Target, an archaeal four-helix bundle protein: MQDFKSLLIWKKSFELNKKIYKITKHFPEEEIYGLTSQIRRSSISISSNIAEGCGRKTNKDFSNFLHNSFGSLKELECQILISESLNYISKEELEKIQTEISELTAMIIGLIKKITRTSNS

Starting binder: DSEDEARREIARALLSAIKQQLADFRQEDDDEDGDEAEFFRRILEAVARRIQERLEEDEEEEEEEEEE

Here is the predicted structure of the unmutated complex.
């Protein structure tokens, strides 16, 4: 197995998806088709892009999907900051999610560098 | 082909992990929110289907090459 890290990153991203779902469950009803829907979509895009990339034939395609996941992580971070500013989540919840986003971002960047280096050699 | 085989192994491992997550949702007793289980089951099933289709396409291409 040449890339155990891909699986670990996916599992971690899916755990984040579950956490986001639970936290947004308590957002005001008026946000069902607004912020709640948007933030859930962003979080799912993270794990979905990782999974889609894992199914691709080449490391180049995989890298492209990993970059998309990175973009979704940035979008999610912005949405979580907005959610805290609106008092939908606590500062403690914000900090925990930011830490998870930071860890996942570092893992994705590391994986991109690894598979890009392999392609270049 | 070494890269293609490595990619296929990762895809199979991910498919197995997805199926484990689906089984975990089936076994969890958190029915206070059956909407959560349904939400993620749909997503995981769709992702698993796409990976399965990809693996089947690769197998079909390999078979055609051997015939030649």
């Amino acid at each position: 197995m040449q890339d155990f890290k891909s699986l670990l990153i996916w599992k971690k991203s899916f755990e984040l998806n579950k956490k986001i779902y639970k936290i947004t469950k308590h957002f005001p009803e008026e946000e069902i088709y607004g912020l709640t829907s948007q933030i859930r979509r962003s979080s799912i895009s993270i794990s979905s892009n990782i999974a889609e990339g894992c199914g691709r034939k080449t490391n180049k395609d995989f890298s492209n999907f990993l970059h998309n996941s990175f973009g979704s992580l940035k979008e999610l971070e912005c949405q979580i900051l907005i959610s805290e500013s609106l008092n939908y989540i606590s500062k403690e919840e914000l900090e925990k999610i930011q830490t998870e986003i930071s860890e996942l971002t570092a893992m994705i960047i590391g994986l991109i560098k690894k598979i890009t280096r392999t392609s270049n050699s | 082909d070494s890269e293609d085989e490595a990619r296929r192994e990762i895809a199979r491992a991910l498919l197995s992990a997805i199926k484990q997550q689906l089984a975990d949702f089936r076994q969890e007793d958190d029915d206070e929110d059956g909407d959560e289980a349904e939400f993620f089951r749909r997503i995981l099933e769709a992702v698993a289907r796409r990976i399965q289709e990809r693996l089947e396409e690769d197998e079909e291409e390999e078979e055609e090459e051997e015939e030649e």

All structures and binding outcomes described here were computed, and none was measured.

## Variant 1

Ala17→Leu, in binder helix 1, left predicted affinity about the same and was not kept. Alanine had only grazed target Leu7, Trp10 and Lys11, whereas leucine rested against Trp10. The added hydrophobic contact brought no evident benefit.

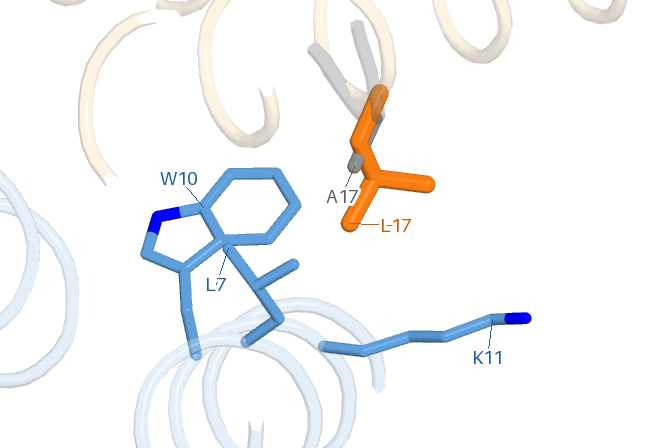
Ala17→Leu near target Leu7, Trp10 and Lys11, with the old side chain gray, the new one orange and target residues blue. Only one of the repeated predictions is pictured each time, with dashes for its possible hydrogen bonds; the text counts only contacts that most of the models share.

## Variant 2

Gln21→Tyr/Leu44→Asp was strongly disfavored by the calculation and was discarded. Binder Gln21 in helix 1 had lain against target Phe14, and binder Leu44 in helix 2 against target Trp10 and Phe14. The variant could not be placed reliably. Burying a carboxylate beside aromatic rings was a likely cost, although the bulkier tyrosine may have contributed.

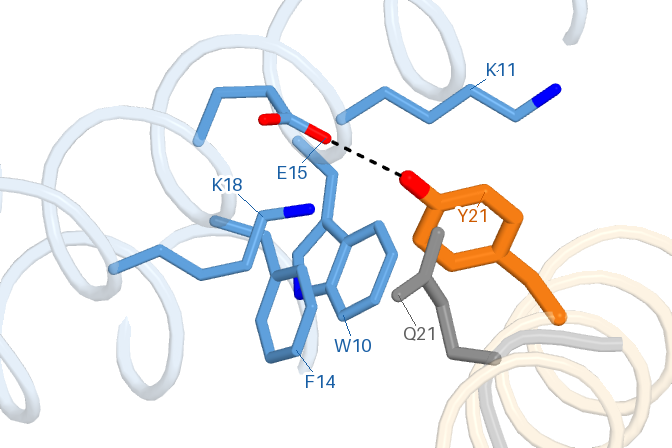
Gln21→Tyr with target Trp10, Lys11, Phe14 and Lys18.

## Variant 3

Ala11→Gln/Ala13→Leu/Ala17→Leu/Phe40→Glu came out far behind in the prediction, with no dependable binding mode, and was dropped. The three alanines had made only marginal contact, but binder Phe40 in helix 2 had nestled among target Phe14, Asn17, Lys18, Tyr21 and Ile44. Replacing that ring with a charge probably removed important nonpolar packing, though its effect was not isolated.

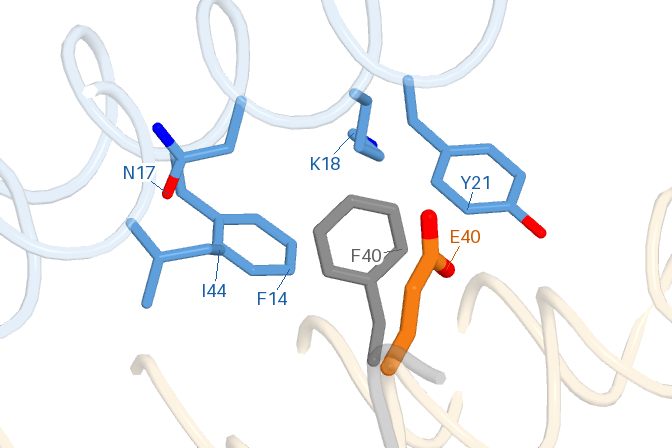
Phe40→Glu, overlaid on the earlier design's pose, among target Phe14, Tyr21 and Ile44.

## Variant 4

Leu14→Ile/Asp33→Ser was roughly neutral in the calculation and was not adopted. In helix 1, isoleucine met the same target residues as leucine: Leu7, Trp10, Ala51 and Cys54. In helix 2, serine gave up a salt bridge to target Lys25, suggesting that this ion pair was dispensable or offset by small shifts elsewhere.

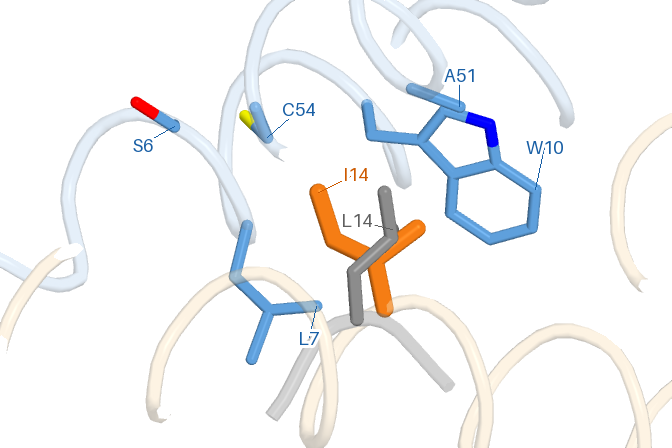
Leu14→Ile with target Leu7, Trp10, Ala51 and Cys54.

## Variant 5

Leu14→Met raised predicted affinity, and this variant became the working design. Methionine retained the contacts with target Leu7, Trp10, Ala51 and Cys54, while binder Val47 and Ile51 newly engaged target Ser48 and Gly55, respectively. Unlike branched leucine or isoleucine, the flexible side chain may have filled this site in a way that let helix 2 settle closer.

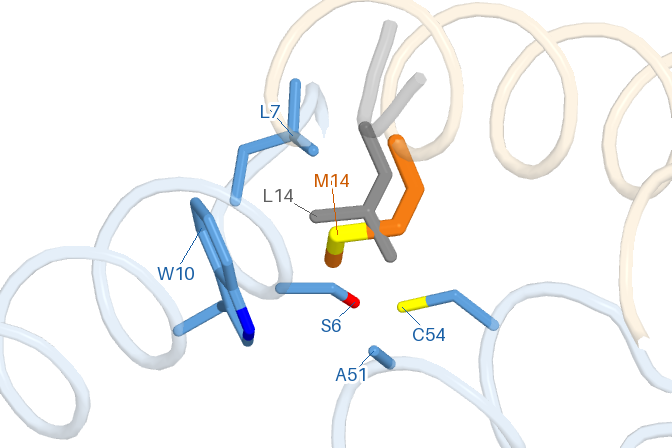
Leu14→Met with target Leu7, Trp10, Ala51 and Cys54.

## Variant 6

Ile10→Leu/Glu36→Met came out ahead in the prediction, and both mutations were carried forward. In helix 1, isoleucine had touched target Gln2 and Cys54; leucine reached Asp3, Ser6, Cys54 and Phe62. In helix 2, glutamate had leaned on target Tyr21 alone, whereas methionine also met Lys18 and Lys22, whose aliphatic stems can accommodate a nonpolar neighbor. Broader packing at either site could explain the gain, which came despite binder Val47 losing its contact.

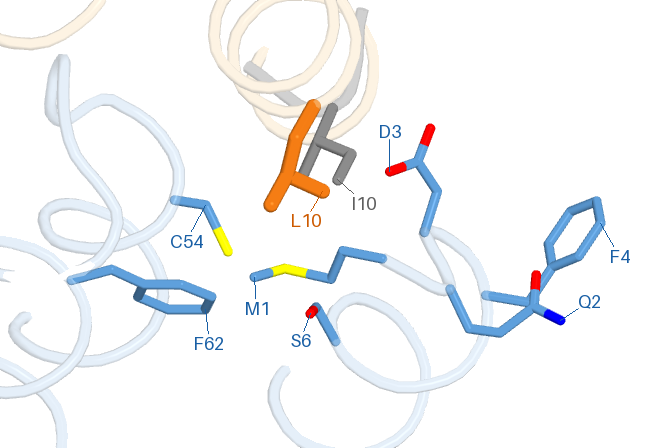
Ile10→Leu with target Gln2, Asp3, Ser6, Cys54 and Phe62.

## Variant 7

Predicted affinity was much lower for Glu3→Val/Arg7→Lys/Leu10→Phe/Asp35→Trp, which was set aside. Binder Glu3 had hydrogen-bonded to the backbone of target Asn59, and binder Arg7 to that of target Gly53, Cys54 and Arg56. Binder Asp35 had been peripheral. No trustworthy complex emerged, so the cause remained uncertain: lost hydrogen bonds and crowding by phenylalanine near target Cys54 and Phe62 were both possible.

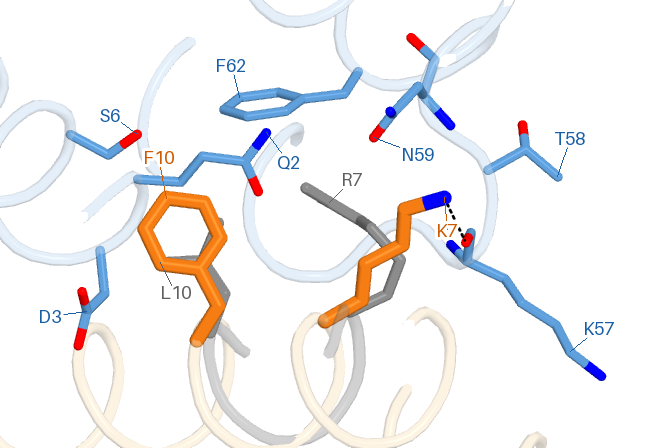
Arg7→Lys/Leu10→Phe with target Asp3, Ser6, Asn59 and Phe62.

## Variant 8

Arg7→Met/Ala11→Gly finished about level with the working design in the prediction and was not retained. Methionine lost arginine's hydrogen bonds but lay along target Arg56, Lys57, Thr58 and Phe62. Glycine formed a main-chain hydrogen bond with target Cys54, perhaps because it allowed a closer approach. These new contacts may have compensated for the old.

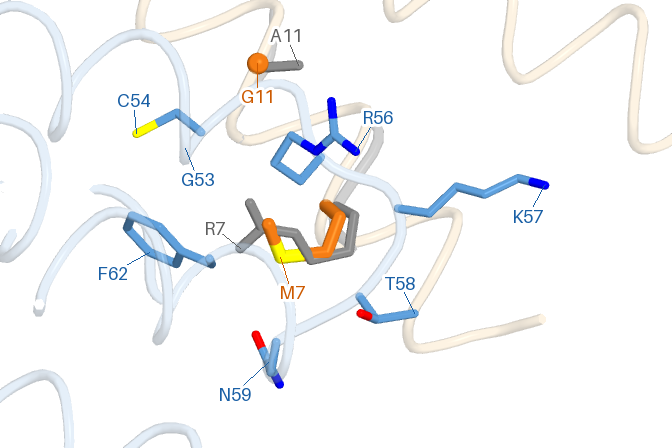
Arg7→Met/Ala11→Gly with target Cys54, Arg56, Lys57, Thr58 and Phe62.

## Variant 9

The calculation disfavored Glu3→Asp/Phe40→Met, and the working design stood. The shorter aspartate no longer held target Asn59. Methionine kept target Phe14 and Asn17 but lost Lys18, Tyr21 and Ile44, suggesting that hydrophobicity alone could not replace the breadth of an aromatic ring. Either mutation could have caused the decline.

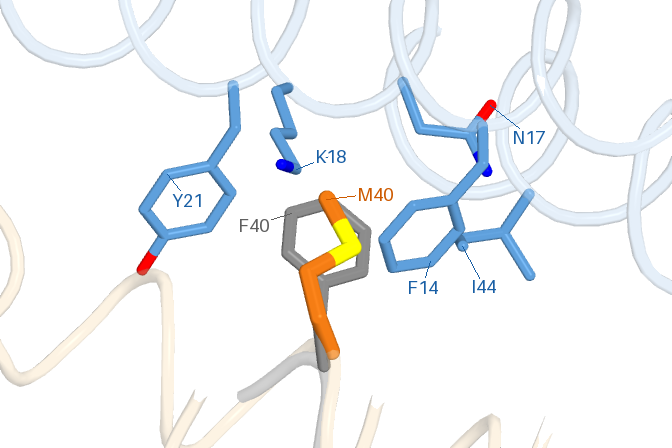
Phe40→Met with target Phe14, Asn17, Lys18, Tyr21 and Ile44.

## Variant 10

Gln21→Met/Arg50→Pro made little difference to predicted affinity and was not kept. Methionine added target Trp10 to the existing Phe14 contact. Proline, which usually strains a helix, removed the salt bridge from helix 2 to target Glu52. Gains elsewhere, including binder Leu44 against target Trp10 and binder Val47 against target Ser48, may have balanced that loss.

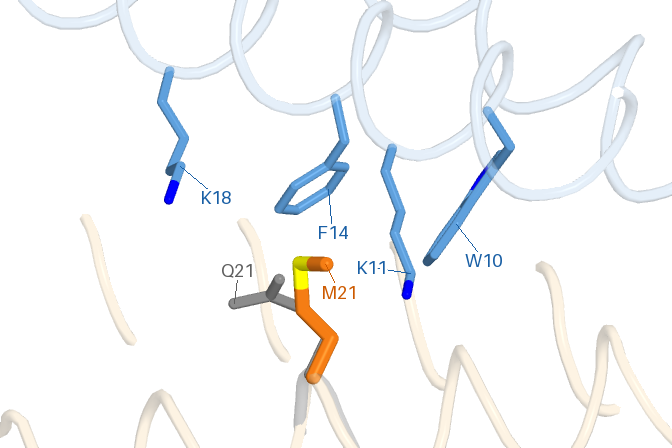
Gln21→Met with target Trp10, Lys11, Phe14 and Lys18.

## Variant 11

Asp4→Ala/Phe25→Met/Arg54→Gln/Asp58→Asn was favored by the calculation and became the working design. Binder Arg54 in helix 2 had placed its positive charge close to target Arg56; glutamine instead hydrogen-bonded to that residue and rested on it. Binder Asn58 met target Lys57 more closely than aspartate had.

In helix 1, binder Ala4 gave up a faint contact with target Lys57, and binder Met25 kept target Phe14 but lost Lys18. Relief of charge repulsion was a plausible source of the gain, although none of the four mutations was tested alone.

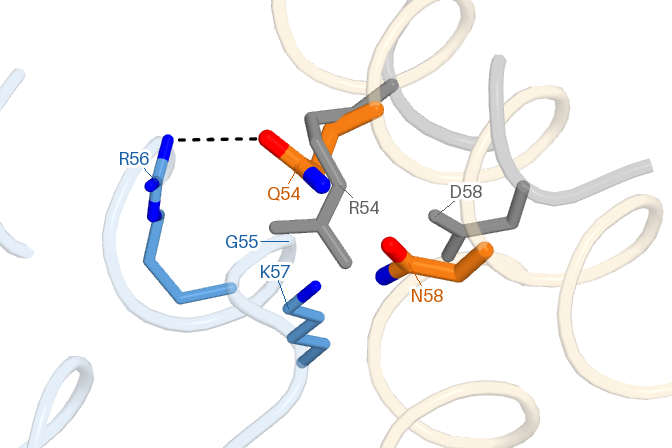
Arg54→Gln/Asp58→Asn with target Gly55, Arg56 and Lys57.

## Variant 12

Arg7→Met/Val47→Leu was neither favored nor disfavored by the calculation, so the working design remained. Methionine preserved arginine's packing against target Lys57, Thr58 and Phe62 without its hydrogen bonds. In helix 2, the larger leucine touched target Ala51 as well as Ser48, while binder Leu10 parted from target Ser6. These changes apparently canceled or mattered little.

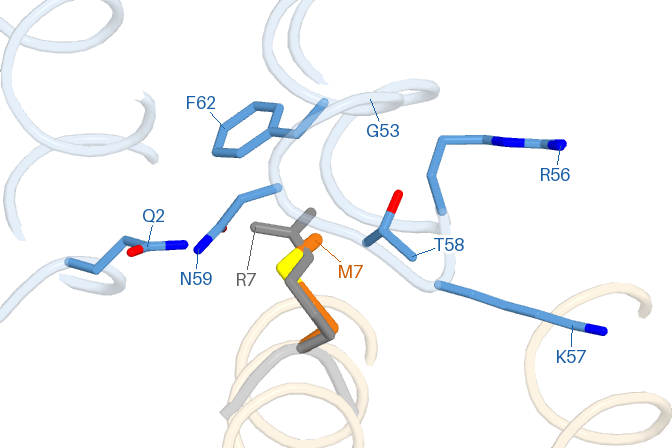
Arg7→Met with target Lys57, Thr58, Asn59 and Phe62.

## Variant 13

With Arg7→Met/Ala17→Leu, predicted affinity was essentially unchanged, and neither mutation was adopted. Methionine again kept the packing and shed the hydrogen bonds. Leucine made firmer contact than alanine with target Leu7 and Trp10, but binder Val47 left target Ser48. As in variant 1, enlarging binder position 17 showed no net advantage.

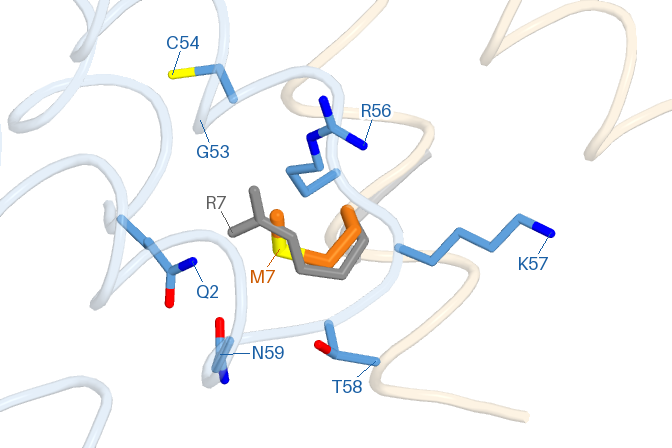
Arg7→Met with target Gly53, Cys54, Arg56, Lys57 and Thr58.

## Variant 14

Glu3→Lys/Phe39→Tyr came out about even in the prediction and was not carried forward. Lysine lost the hydrogen bond to target Asn59 and only brushed target Thr118, suggesting that binder Glu3 was not essential. In helix 2, tyrosine sat against target Tyr21 and Ile44 as phenylalanine had, consistent with the shared ring supplying the contact.

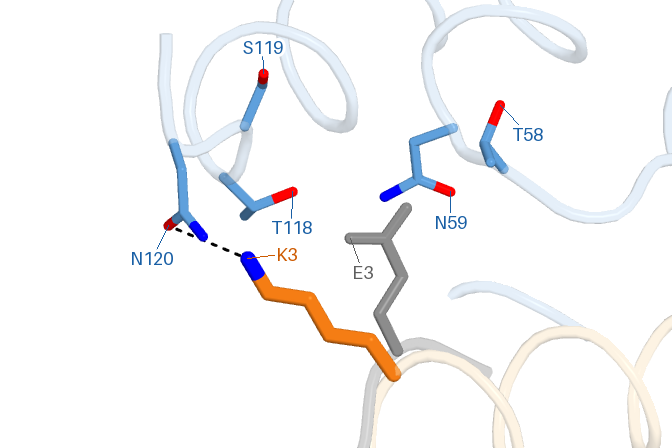
Glu3→Lys with target Thr58, Asn59 and Thr118.

## Variant 15

Arg7→Met/Ile18→Arg fell far behind in the prediction, yielded no reliable placement and was rejected. Binder Ile18 in helix 1 had rested on target Trp10. Because the loss of binder Arg7's hydrogen bonds to methionine had been tolerated in other combinations, the likelier cause was a long, charged side chain at this hydrophobic contact.

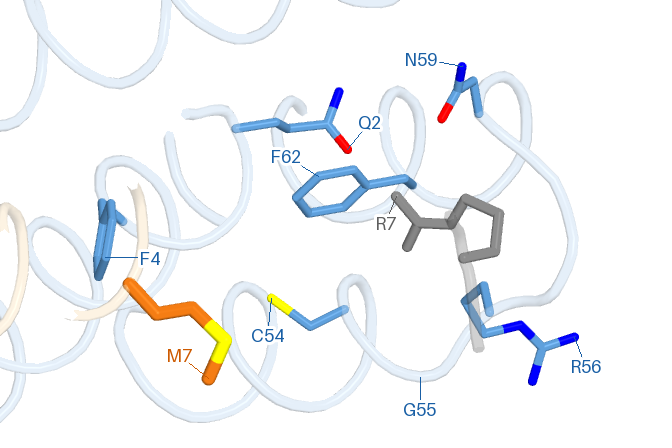
Arg7→Met, overlaid on the earlier design's pose, near target Cys54, Arg56, Asn59 and Phe62.

## Variant 16

Arg7→Asn/Glu32→Pro/Met36→Val/Arg50→His lowered predicted affinity and was not kept. Asparagine hydrogen-bonded to target Lys57 and Asn59 but no longer to the Gly53, Cys54 and Arg56 backbone. Valine held target Lys22 while losing Lys18 and Tyr21. Histidine exchanged the salt bridge to target Glu52 for a hydrogen bond and packing, and proline removed a slight contact with target Lys25. The reduced reach of several side chains may have added up to the loss.

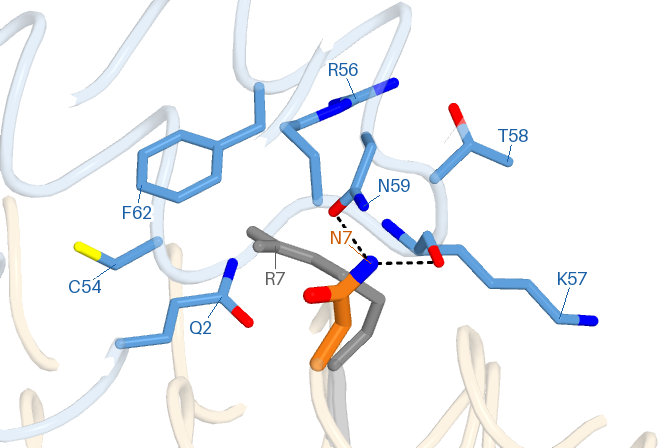
Arg7→Asn with target Cys54, Arg56, Lys57 and Asn59.

## Final design and predicted preferences

Variant 11 was the best design overall, with a confidently modelled interface and much higher predicted affinity than the starting binder. It carried Asp4→Ala/Ile10→Leu/Leu14→Met/Phe25→Met/Glu36→Met/Arg54→Gln/Asp58→Asn.

Final binder: DSEAEARRELARAMLSAIKQQLADMRQEDDDEDGDMAEFFRRILEAVARRIQEQLEENEEEEEEEEEE

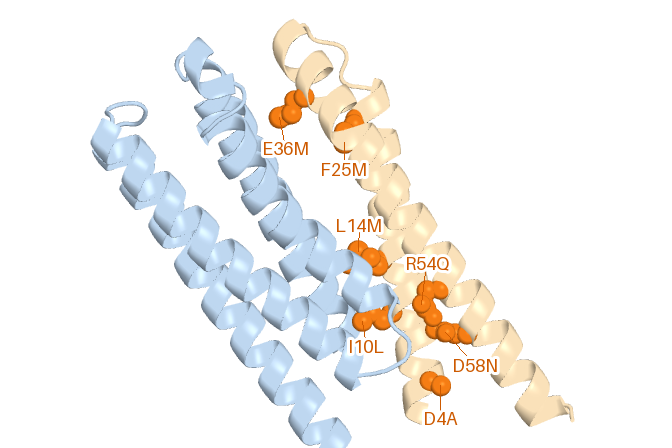
The final complex, with the target pale blue, the binder pale orange and side chains that differ from the start as orange spheres.

The predictions favored a hydrophobic face spanning both binder helices. On helix 1, this meant leucine at position 10 near target Cys54 and Phe62, methionine at 14 against target Leu7 and Trp10, and isoleucine at 18 on target Trp10. On helix 2, it meant a long nonpolar side chain at 36, aromatic rings at 39 and 40 beside target Tyr21 and Ile44, and leucine at 44 against target Phe14.

Beside the target's basic Arg56–Lys57 loop, the favored design carried neutral amides at binder positions 54 and 58. Binder position 7 accepted either hydrogen-bonding arginine or, alongside other mutations, nonpolar methionine.

The calculations argued against charges at binder positions 18, 40 and 44, smaller side chains in place of binder Met36 and Phe40, and a positive charge facing target Arg56. Apart from methionine at binder position 14, these preferences were inferred from variants with several mutations.